Target, a flagellar hook-associated 2 domain-containing protein from Selenomonas (possibly one domain of it): MPTIYSMTQANYGMYRFAQKSGYSLFGGMGTAGNSLFGTQSSRASKGLPSLLNSQGFGSNAYALMNLKANTRAVLKSYHEASDGFYKTFDTAMNSLSKTSAALKNTNFNVTGATEADTQKNTEAVLKNVKDFVSDYNDTIKMFGDYSDVSSRASGMEKLFGDASYKADTLRQVGITVNSASGTLSVNDAALTKALKEEPNRVENILGKNGLAGATEKKVDFAKTQRDKIFPSAQQMLGPNYQRALAYTSAGSLTSMNSYANVGTLLSMFF

Starting design, a 79-residue minibinder: SAYYFLVLMILAFSHLVVISLLNNDPEEAEKYLEKVKKKYKKLKKVKPPDDEYEEYKKIVKILKEIIKELEEMIKKKKS

In silico complex, binder last:
């Protein structure tokens, strides 16, 4: 598979060759000049170089083939990268949804029939809190990795990391908010003490009416924005992409919401 | 780490510049070129991973030359 660097080089080589060889995308060499105008008469023919030669494009056939191949490679690579993000997104949202739900349903009243039962219950609460905090932090970091390239990913990072207004309240139950990143850390001793002394307060701060419930709502919202974080290639490129596809006799406009559909339509053009 | 999305977007919009010129629409080609330039400016502000920094620098240089070629293509189409 071509690397991003090699694709960039191939695209530069294609454009420079078209400019240096006197290719006329624009009629600059008149009707007799070499032209990258490779709009075929909507018929597929045996071998693209043969078709271009019959239309007077001679030695330019490989430049046109390179334009089509480079376009296909770029769009394929974009779809593969987008798939990688959405797989990461789905994993993070599903995991945080599960740990949020577990924390929402946690029994913060840890007192058991024996001291051993109370300790076991306390350790279960700490585990649920730590699992949630881990997923919470991973979610912020995941959106942050993409904040340079997507304003919606940057917005999601800020949405999930906006707990600073509750920092004093969270500290009372052993949760510290990093003011720069919005990530959380757990002080085991402070949380254990809060569970022993004020379990209902811990539940109000961390449970269904607190951080876990608020985070679950943020997960639900992020899922509604899923397809908008990185637009499909069609959405990013706009209506000229669709219009170009409508010029081919082999072209049939289909839904442009899937990677396979975009690749298929490009093959019909190029 | 995600700078490659910007590179792919720049390359895709660059193809739309050429496609617009092939359709005799240089005004639309200029609109896509402005999107190329906007993404290029954003790419130059990205902080790539340390082990990818040299490759990133080479890509940024090549993309600058691609923009120059696209500008020349539009100028020739309009003249």
């Amino acid at each position: 598979m071509p690397t991003i660097y090699s694709m960039t080089q191939a695209n530069y080589g294609m454009y420079r060759f078209a400019q240096k060889s006197g290719y006329s995308l624009f009629g600059g060499m008149g009707t007799a000049g070499n032209s990258l105008f490779g709009t075929q008469s909507s018929r597929a023919s045996k071998g693209l170089p043969s078709l271009l030669n019959s239309q007077g494009f001679g030695s330019n056939a490989y430049a046109l083939m390179n334009l089509k191949a480079n376009t296909r490679a770029v769009l394929k690579s974009y779809h593969e990268a987008s798939d990688g993000f959405y797989k990461t997104f789905d994993t993070a949202m599903n995991s945080l949804s599960k740990t949020s739900a577990a924390l929402k349903n946690t029994n913060f009243n840890v007192t058991g029939a024996t001291e051993a039962d109370t300790q076991k219950n306390t350790e279960a609460v700490l585990k649920n809190v730590k699992d949630f905090v881990s997923d919470y932090n991973d979610t912020i970091k995941m959106f942050g990795d993409y904040s340079d390239v997507s304003s919606r990913a940057s917005g999601m990072e800020k949405l999930f990391g906006d707990a600073s207004y509750k920092a004093d309240t969270l500290r009372q139950v052993g949760i510290t908010v990093n003011s720069a990143s919005g990530t959380l850390s757990v002080n085991d001793a402070a949380l254990t003490k809060a569970l022993k002394e004020e379990p209902n307060r811990v539940e109000n701060i961390l449970g269904k009416n607190g951080l876990a419930g608020a985070t679950e709502k943020k997960v639900d919202f992020a899922k509604t924005q899923r397809d908008k974080i990185f637009p499909s290639a069609q959405q990013m490129l706009g209506p000229n992409y669709q219009r170009a596809l409508a010029y081919t006799s082999a072209g049939s406009l289909t839904s442009m919401n899937s990677y396979a559909n975009v690749g298929t339509l490009l093959s019909m053009f190029f | 780490s995600a700078y490659y999305f910007l590179v792919l977007m720049i390359l895709a919009f660059s193809h739309l510049v050429v496609i617009s010129l092939l359709n005799n629409d240089p005004e639309e080609a200029e609109k896509y070129l402005e999107k190329v330039k906007k993404k290029y400016k954003k790419l130059k502000k990205v902080k790539p991973p340390d082990d990818e920094y040299e490759e990133y620098k080479k890509i940024v240089k090549i993309l600058k030359e691609i923009i120059k070629e696209l500008e020349e293509m539009i100028k020739k189409k309009k003249s």

The site is largely helical. Binder helix 1 lies against target Ile4, Asn11, Thr71, Val74, Tyr78, Val149, Met236 and Leu237. Helix 2 reaches target Leu237 and Asn240, and helix 3 follows the target from Ile4 to Gln19. Structures and outcomes here come from computation, and no affinity is measured. Each step makes replacements in the working design, the best binder so far.

## Step 1: Met9 and Ala12

With Met9 to Gln and Ala12 to Leu, the binder is predicted to hold the target about as well as before. In helix 1, Gln9 keeps methionine's contacts with target Tyr78 and Met236, while Leu12 rests against target Val74, Leu75, Tyr78 and Met236, where alanine made little contact. The added packing brings no net gain, and neither replacement is kept.

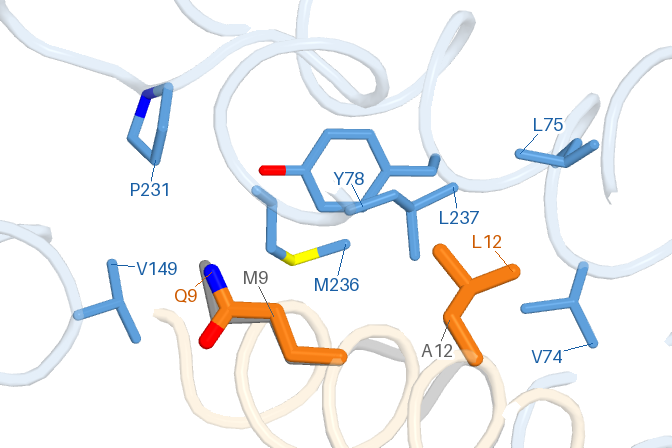
Ala12 to Leu and Met9 to Gln near target Val74, Tyr78 and Met236, with old side chains gray, new ones orange and target residues blue. Dashes in these pictures mark polar contacts in a single prediction; some don't hold up in repeat predictions, and the text doesn't count them.

## Step 2: Met9 and Ile59

The variant with Met9 to Gln and Ile59 to Val is expected to bind less strongly than the working design. Gln9 now only grazes target Val149, losing Tyr78 and Met236. Val59, in helix 3, still meets target Ile4 and Tyr5, though with one carbon fewer. Thinner packing at either position could be responsible.

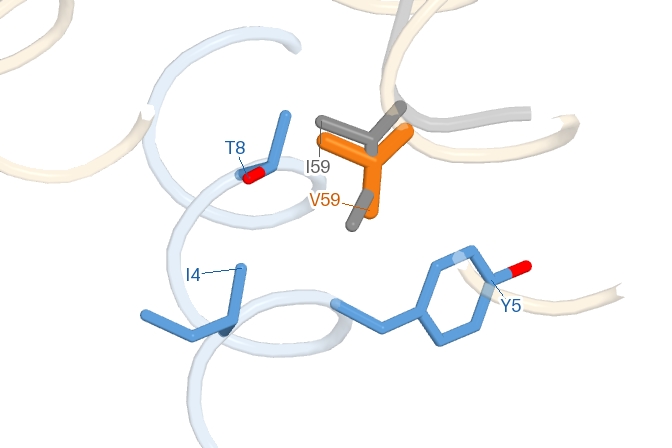
Ile59 to Val beside target Ile4, Tyr5 and Thr8.

## Step 3: Leu6 and Lys77

Should Leu6 to Tyr and Lys77 to His be adopted, the modelled grip weakens. Tyr6 keeps target Val149 and adds a hydrogen bond to the Asp148 backbone; position 77 has no steady contact either way. Elsewhere, binder Phe13 and Leu16 lose target Met236 and Leu237 respectively, which may outweigh the new bond.

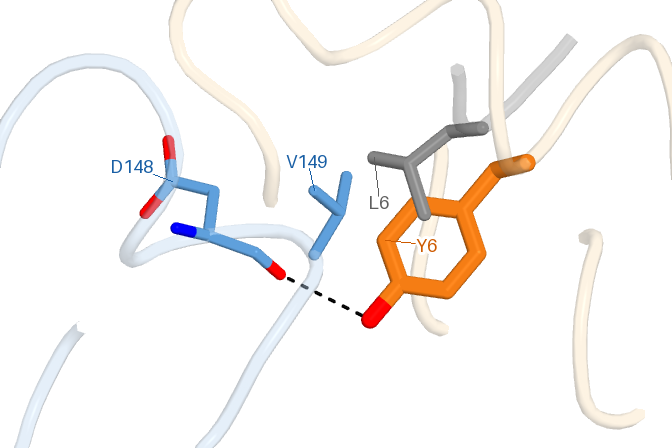
Leu6 to Tyr beside target Asp148 and Val149.

## Step 4: Met9 and Leu16

Met9 to Gln with Leu16 to Met gives tighter predicted binding. Gln9 retains target Tyr78 and Met236. The longer, flexible Met16 keeps target Leu237 and extends to Asn240 and Ala244. Since Gln9 also appears in two variants that bring no gain, this reach is the likelier cause, though Met16 is never tested alone. Both replacements enter the working design.

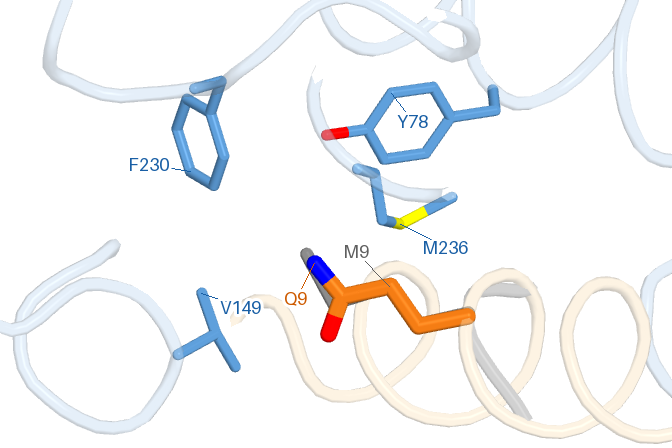
Met9 to Gln among target Tyr78, Val149, Phe230 and Met236.

## Step 5: Ser14 and Ile59

The variant carrying Ser14 to Ala and Ile59 to Thr is computed to bind far less strongly. Ala14 loses serine's backbone hydrogen bond with target Tyr15. Thr59 leaves target Ile4 and Tyr5 for Thr8. Together with step 2, this suggests that position 59 suits a full-sized hydrophobic side chain.

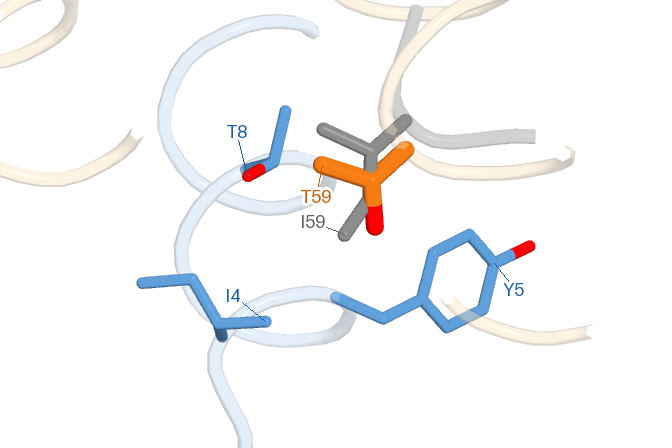
Ile59 to Thr near target Ile4, Tyr5 and Thr8.

## Step 6: Gln9 and His15

If Gln9 to Ser and His15 to Tyr are adopted, the predicted hold is much weaker. The variant has no reliable placement, so its contacts are unknown. His15 hydrogen-bonds to target Asn11 and Thr71, where tyrosine may be too large, and serine may be too short to reach target Tyr78 as Gln9 does.

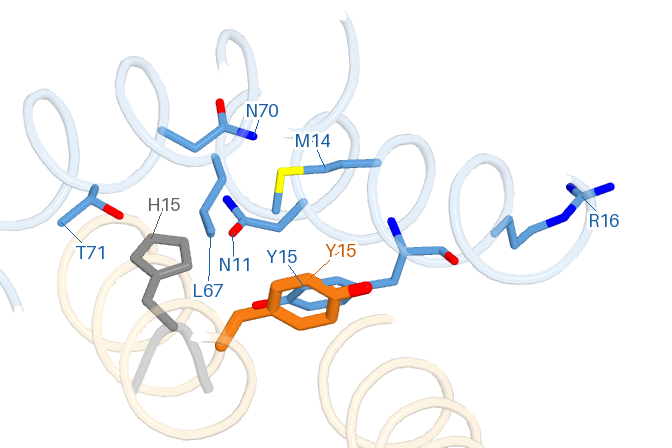
His15 to Tyr near target Asn11, Asn70 and Thr71, with the variant laid onto the earlier pose.

## Step 7: Tyr32 and Leu63

Tyr32 to Phe with Leu63 to Met leaves modelled binding far looser. Without its hydroxyl, position 32 in helix 2 still touches target Asn240 but loses hydrogen bonds to it and to the Leu237 backbone. Met63 meets target Thr8 as leucine does, so the missing bonds are the more evident explanation.

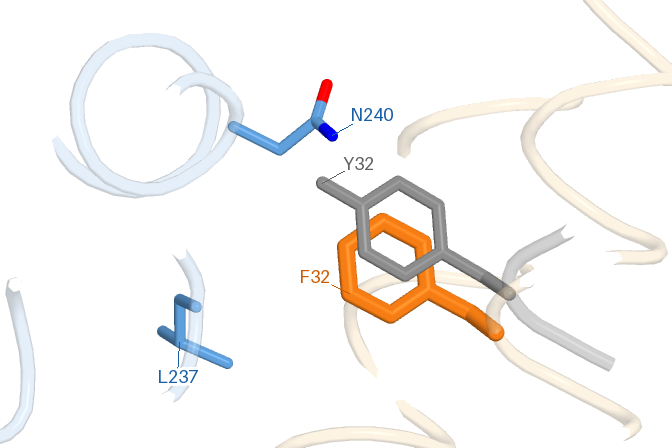
Tyr32 to Phe beside target Leu237 and Asn240.

## Step 8: Ser1 and Leu21

The Ser1 to Leu and Leu21 to Val variant is expected to bind much less strongly. At the binder's N-terminus, leucine cannot reproduce serine's hydrogen bond to target Asp148. The shorter Val21, in helix 1, loses target Phe26. Either loss could contribute.

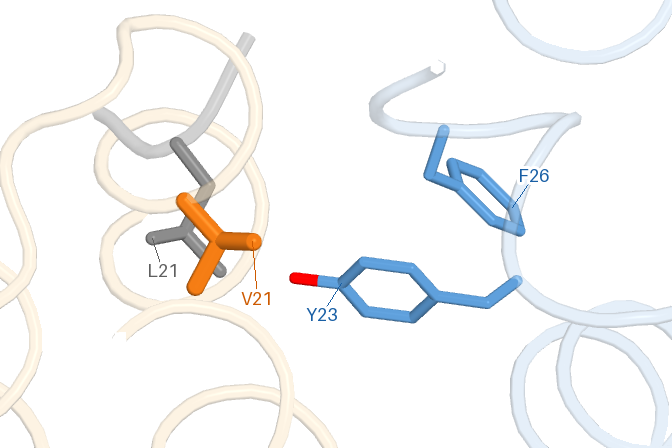
Leu21 to Val near target Tyr23 and Phe26.

## Step 9: His15 and Asp25

Adopting His15 to Phe and Asp25 to Pro greatly weakens the predicted hold. The model cannot place this variant with confidence. Phenylalanine lacks the polar atoms that bond to target Asn11 and Thr71, and, as in step 6, a larger ring may fit poorly. Asp25 has no steady target contact, but proline could distort its loop.

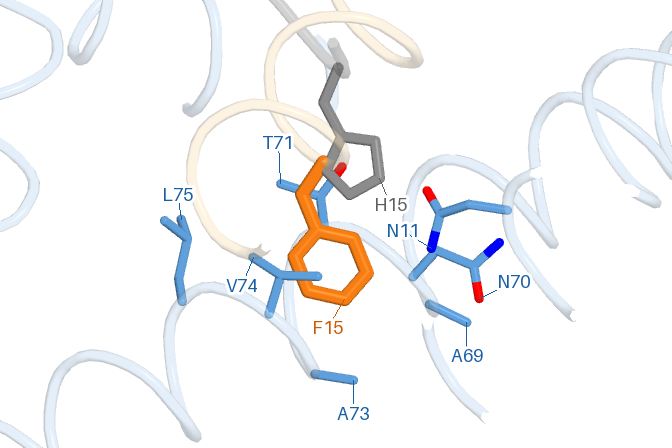
His15 to Phe near target Asn11, Thr71 and Val74, with the variant laid onto the earlier pose.

## Step 10: Tyr4 and Lys47

With Tyr4 to Arg and Lys47 to Ile, predicted binding is looser. Arg4 keeps target Ile4 but loses Ala81, perhaps because a flexible, charged chain covers these nonpolar residues less well than a ring. Ile47, in a loop, gives up lysine's marginal contact with target Asp148.

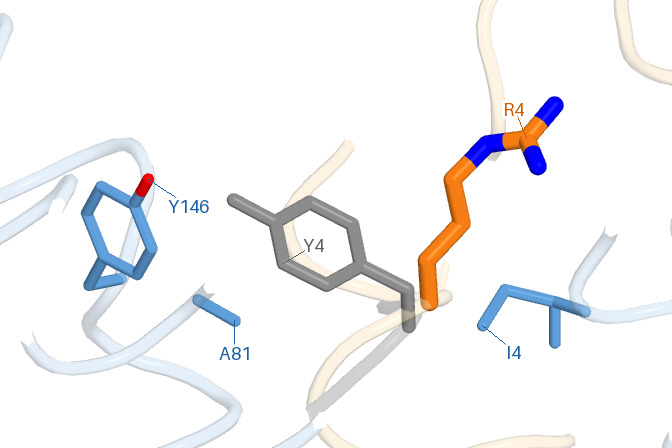
Tyr4 to Arg near target Ile4, Ala81 and Tyr146.

## Step 11: Leu8 and Glu28

The variant with Leu8 to Gln and Glu28 to Tyr is computed to bind far less strongly. Its position on the target is uncertain. Leu8 sits among target Ile4, Val74, Ser77 and Tyr78, a mostly hydrophobic setting that probably disfavors an amide. Replacing Glu28 also puts its hydrogen bond to target Asn240 at risk.

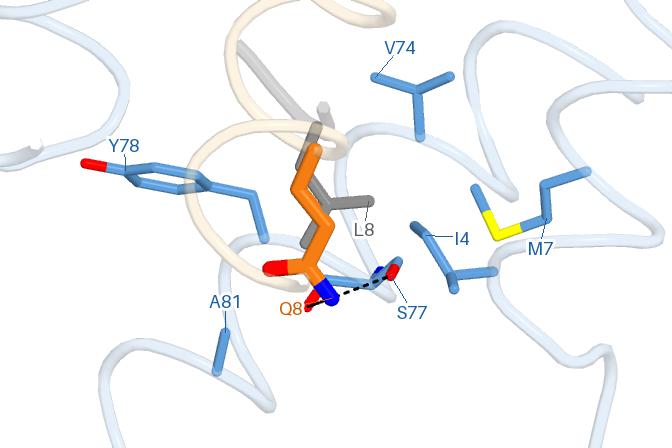
Leu8 to Gln among target Ile4, Val74, Ser77 and Tyr78.

## Step 12: Tyr4 and Ile19

Should Tyr4 to Gln and Ile19 to Val be adopted, the target is expected to be held more weakly. Gln4 loses target Ala81, as arginine does, again hinting at a preference for the ring. Val19, in helix 1, keeps target Ala244 but falls short of Tyr247.

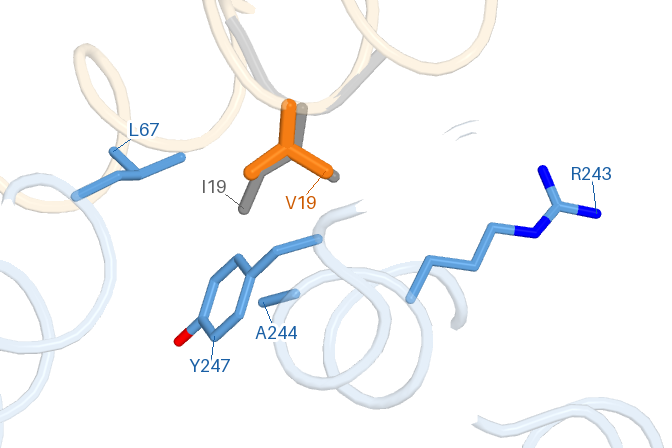
Ile19 to Val near target Ala244 and Tyr247.

## Step 13: Phe5 and Met73

Phe5 to Ala with Met73 to Leu makes modelled binding tighter. Ala5 gives up target Tyr78, Ala81, Ser82 and Tyr146, keeping Phe230 and adding Val149. Binder Gln9 gains a hydrogen bond to target Tyr78, so removing the ring may let helix 1 settle differently. Leu73, in helix 3, keeps target Gln19 and trades Tyr15 and Phe26 for Ala18. Their separate effects are unknown, and both are carried forward.

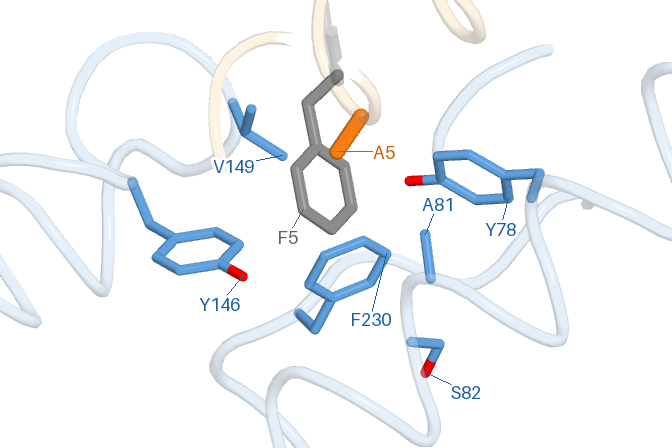
Phe5 to Ala among target Tyr78, Tyr146, Val149 and Phe230.

## Step 14: Leu8 and Glu69

The Leu8 to Phe and Glu69 to Gln variant is predicted to bind less strongly than the working design. Phe8 stays hydrophobic but loses target Val74, possibly a mismatch of shape. Neutral Gln69, in helix 3, forfeits glutamate's salt bridge with target Arg16 and its contacts with Tyr12 and Gln19.

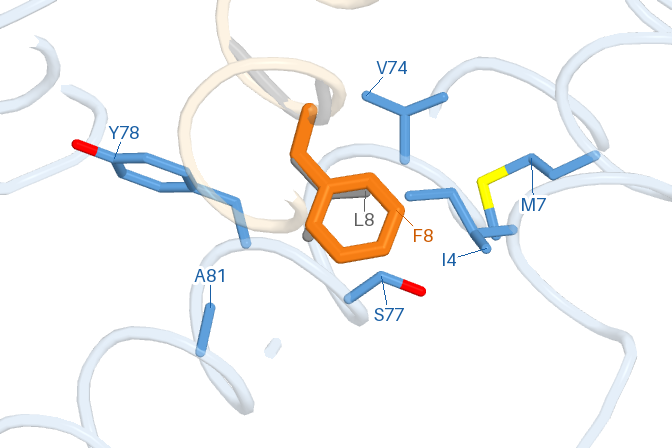
Leu8 to Phe among target Ile4, Met7, Val74 and Tyr78.

## Step 15: Ser14 and His15

If Ser14 to Trp and His15 to Asn are adopted, the computed hold is tighter. Trp14 exchanges serine's hydrogen bonds with target Tyr15 for broad packing against Asn11, Tyr12 and Tyr15. The compact Asn15 preserves both hydrogen bonds to target Asn11 and Thr71. The binder also shifts, moving Met16 from target Asn240 and Ala244 to Tyr241, so the gain cannot be assigned to one residue. Both replacements are kept.

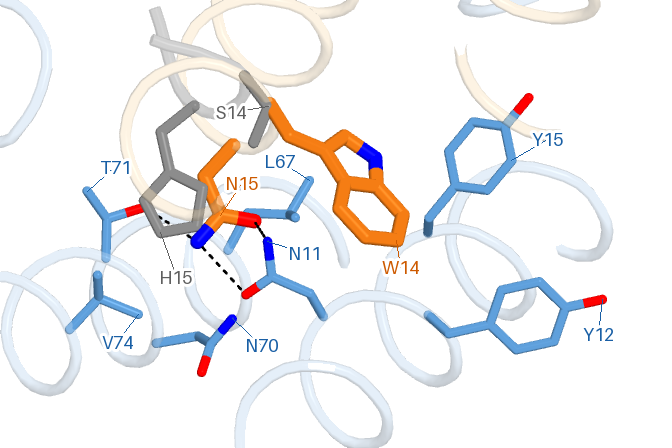
His15 to Asn and Ser14 to Trp near target Asn11, Tyr12, Tyr15 and Thr71.

## The resulting design

The best design overall: SAYYALVLQILAFWNMVVISLLNNDPEEAEKYLEKVKKKYKKLKKVKPPDDEYEEYKKIVKILKEIIKELEELIKKKKS

It carries Phe5 to Ala, Met9 to Gln, Ser14 to Trp, His15 to Asn, Leu16 to Met and Met73 to Leu. It is predicted to bind far better than the start, with a confidently modelled interface.

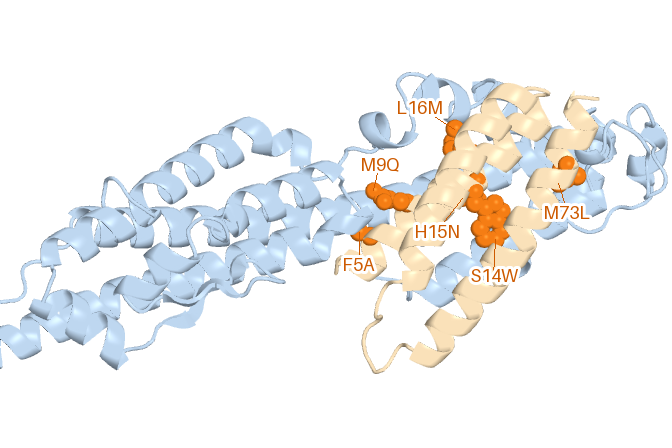
The final complex, with the target pale blue, the binder pale orange and side chains that differ from the start as orange spheres.

## What the target wants

Replacements come in pairs, so individual preferences are inferences. The predictions favor hydrophobic cover around target Ile4, from binder Tyr4, Leu8 and Ile59. They also favor tryptophan at binder position 14 against target Tyr12 and Tyr15, methionine at 16 by target Leu237, and full-length Ile19. Position 5 can be small, at least alongside Leu73.

The favored polar anchors are a compact hydrogen-bonding residue at binder position 15 for target Asn11 and Thr71, Gln9 for target Tyr78, the Tyr32 hydroxyl for the target Leu237 backbone, and acidic Glu69 for target Arg16.

The predictions argue against tyrosine or phenylalanine at binder position 15, glutamine or phenylalanine at 8, arginine or glutamine at 4, smaller residues at 59, and removing the hydroxyl at 32 or the charge at 69.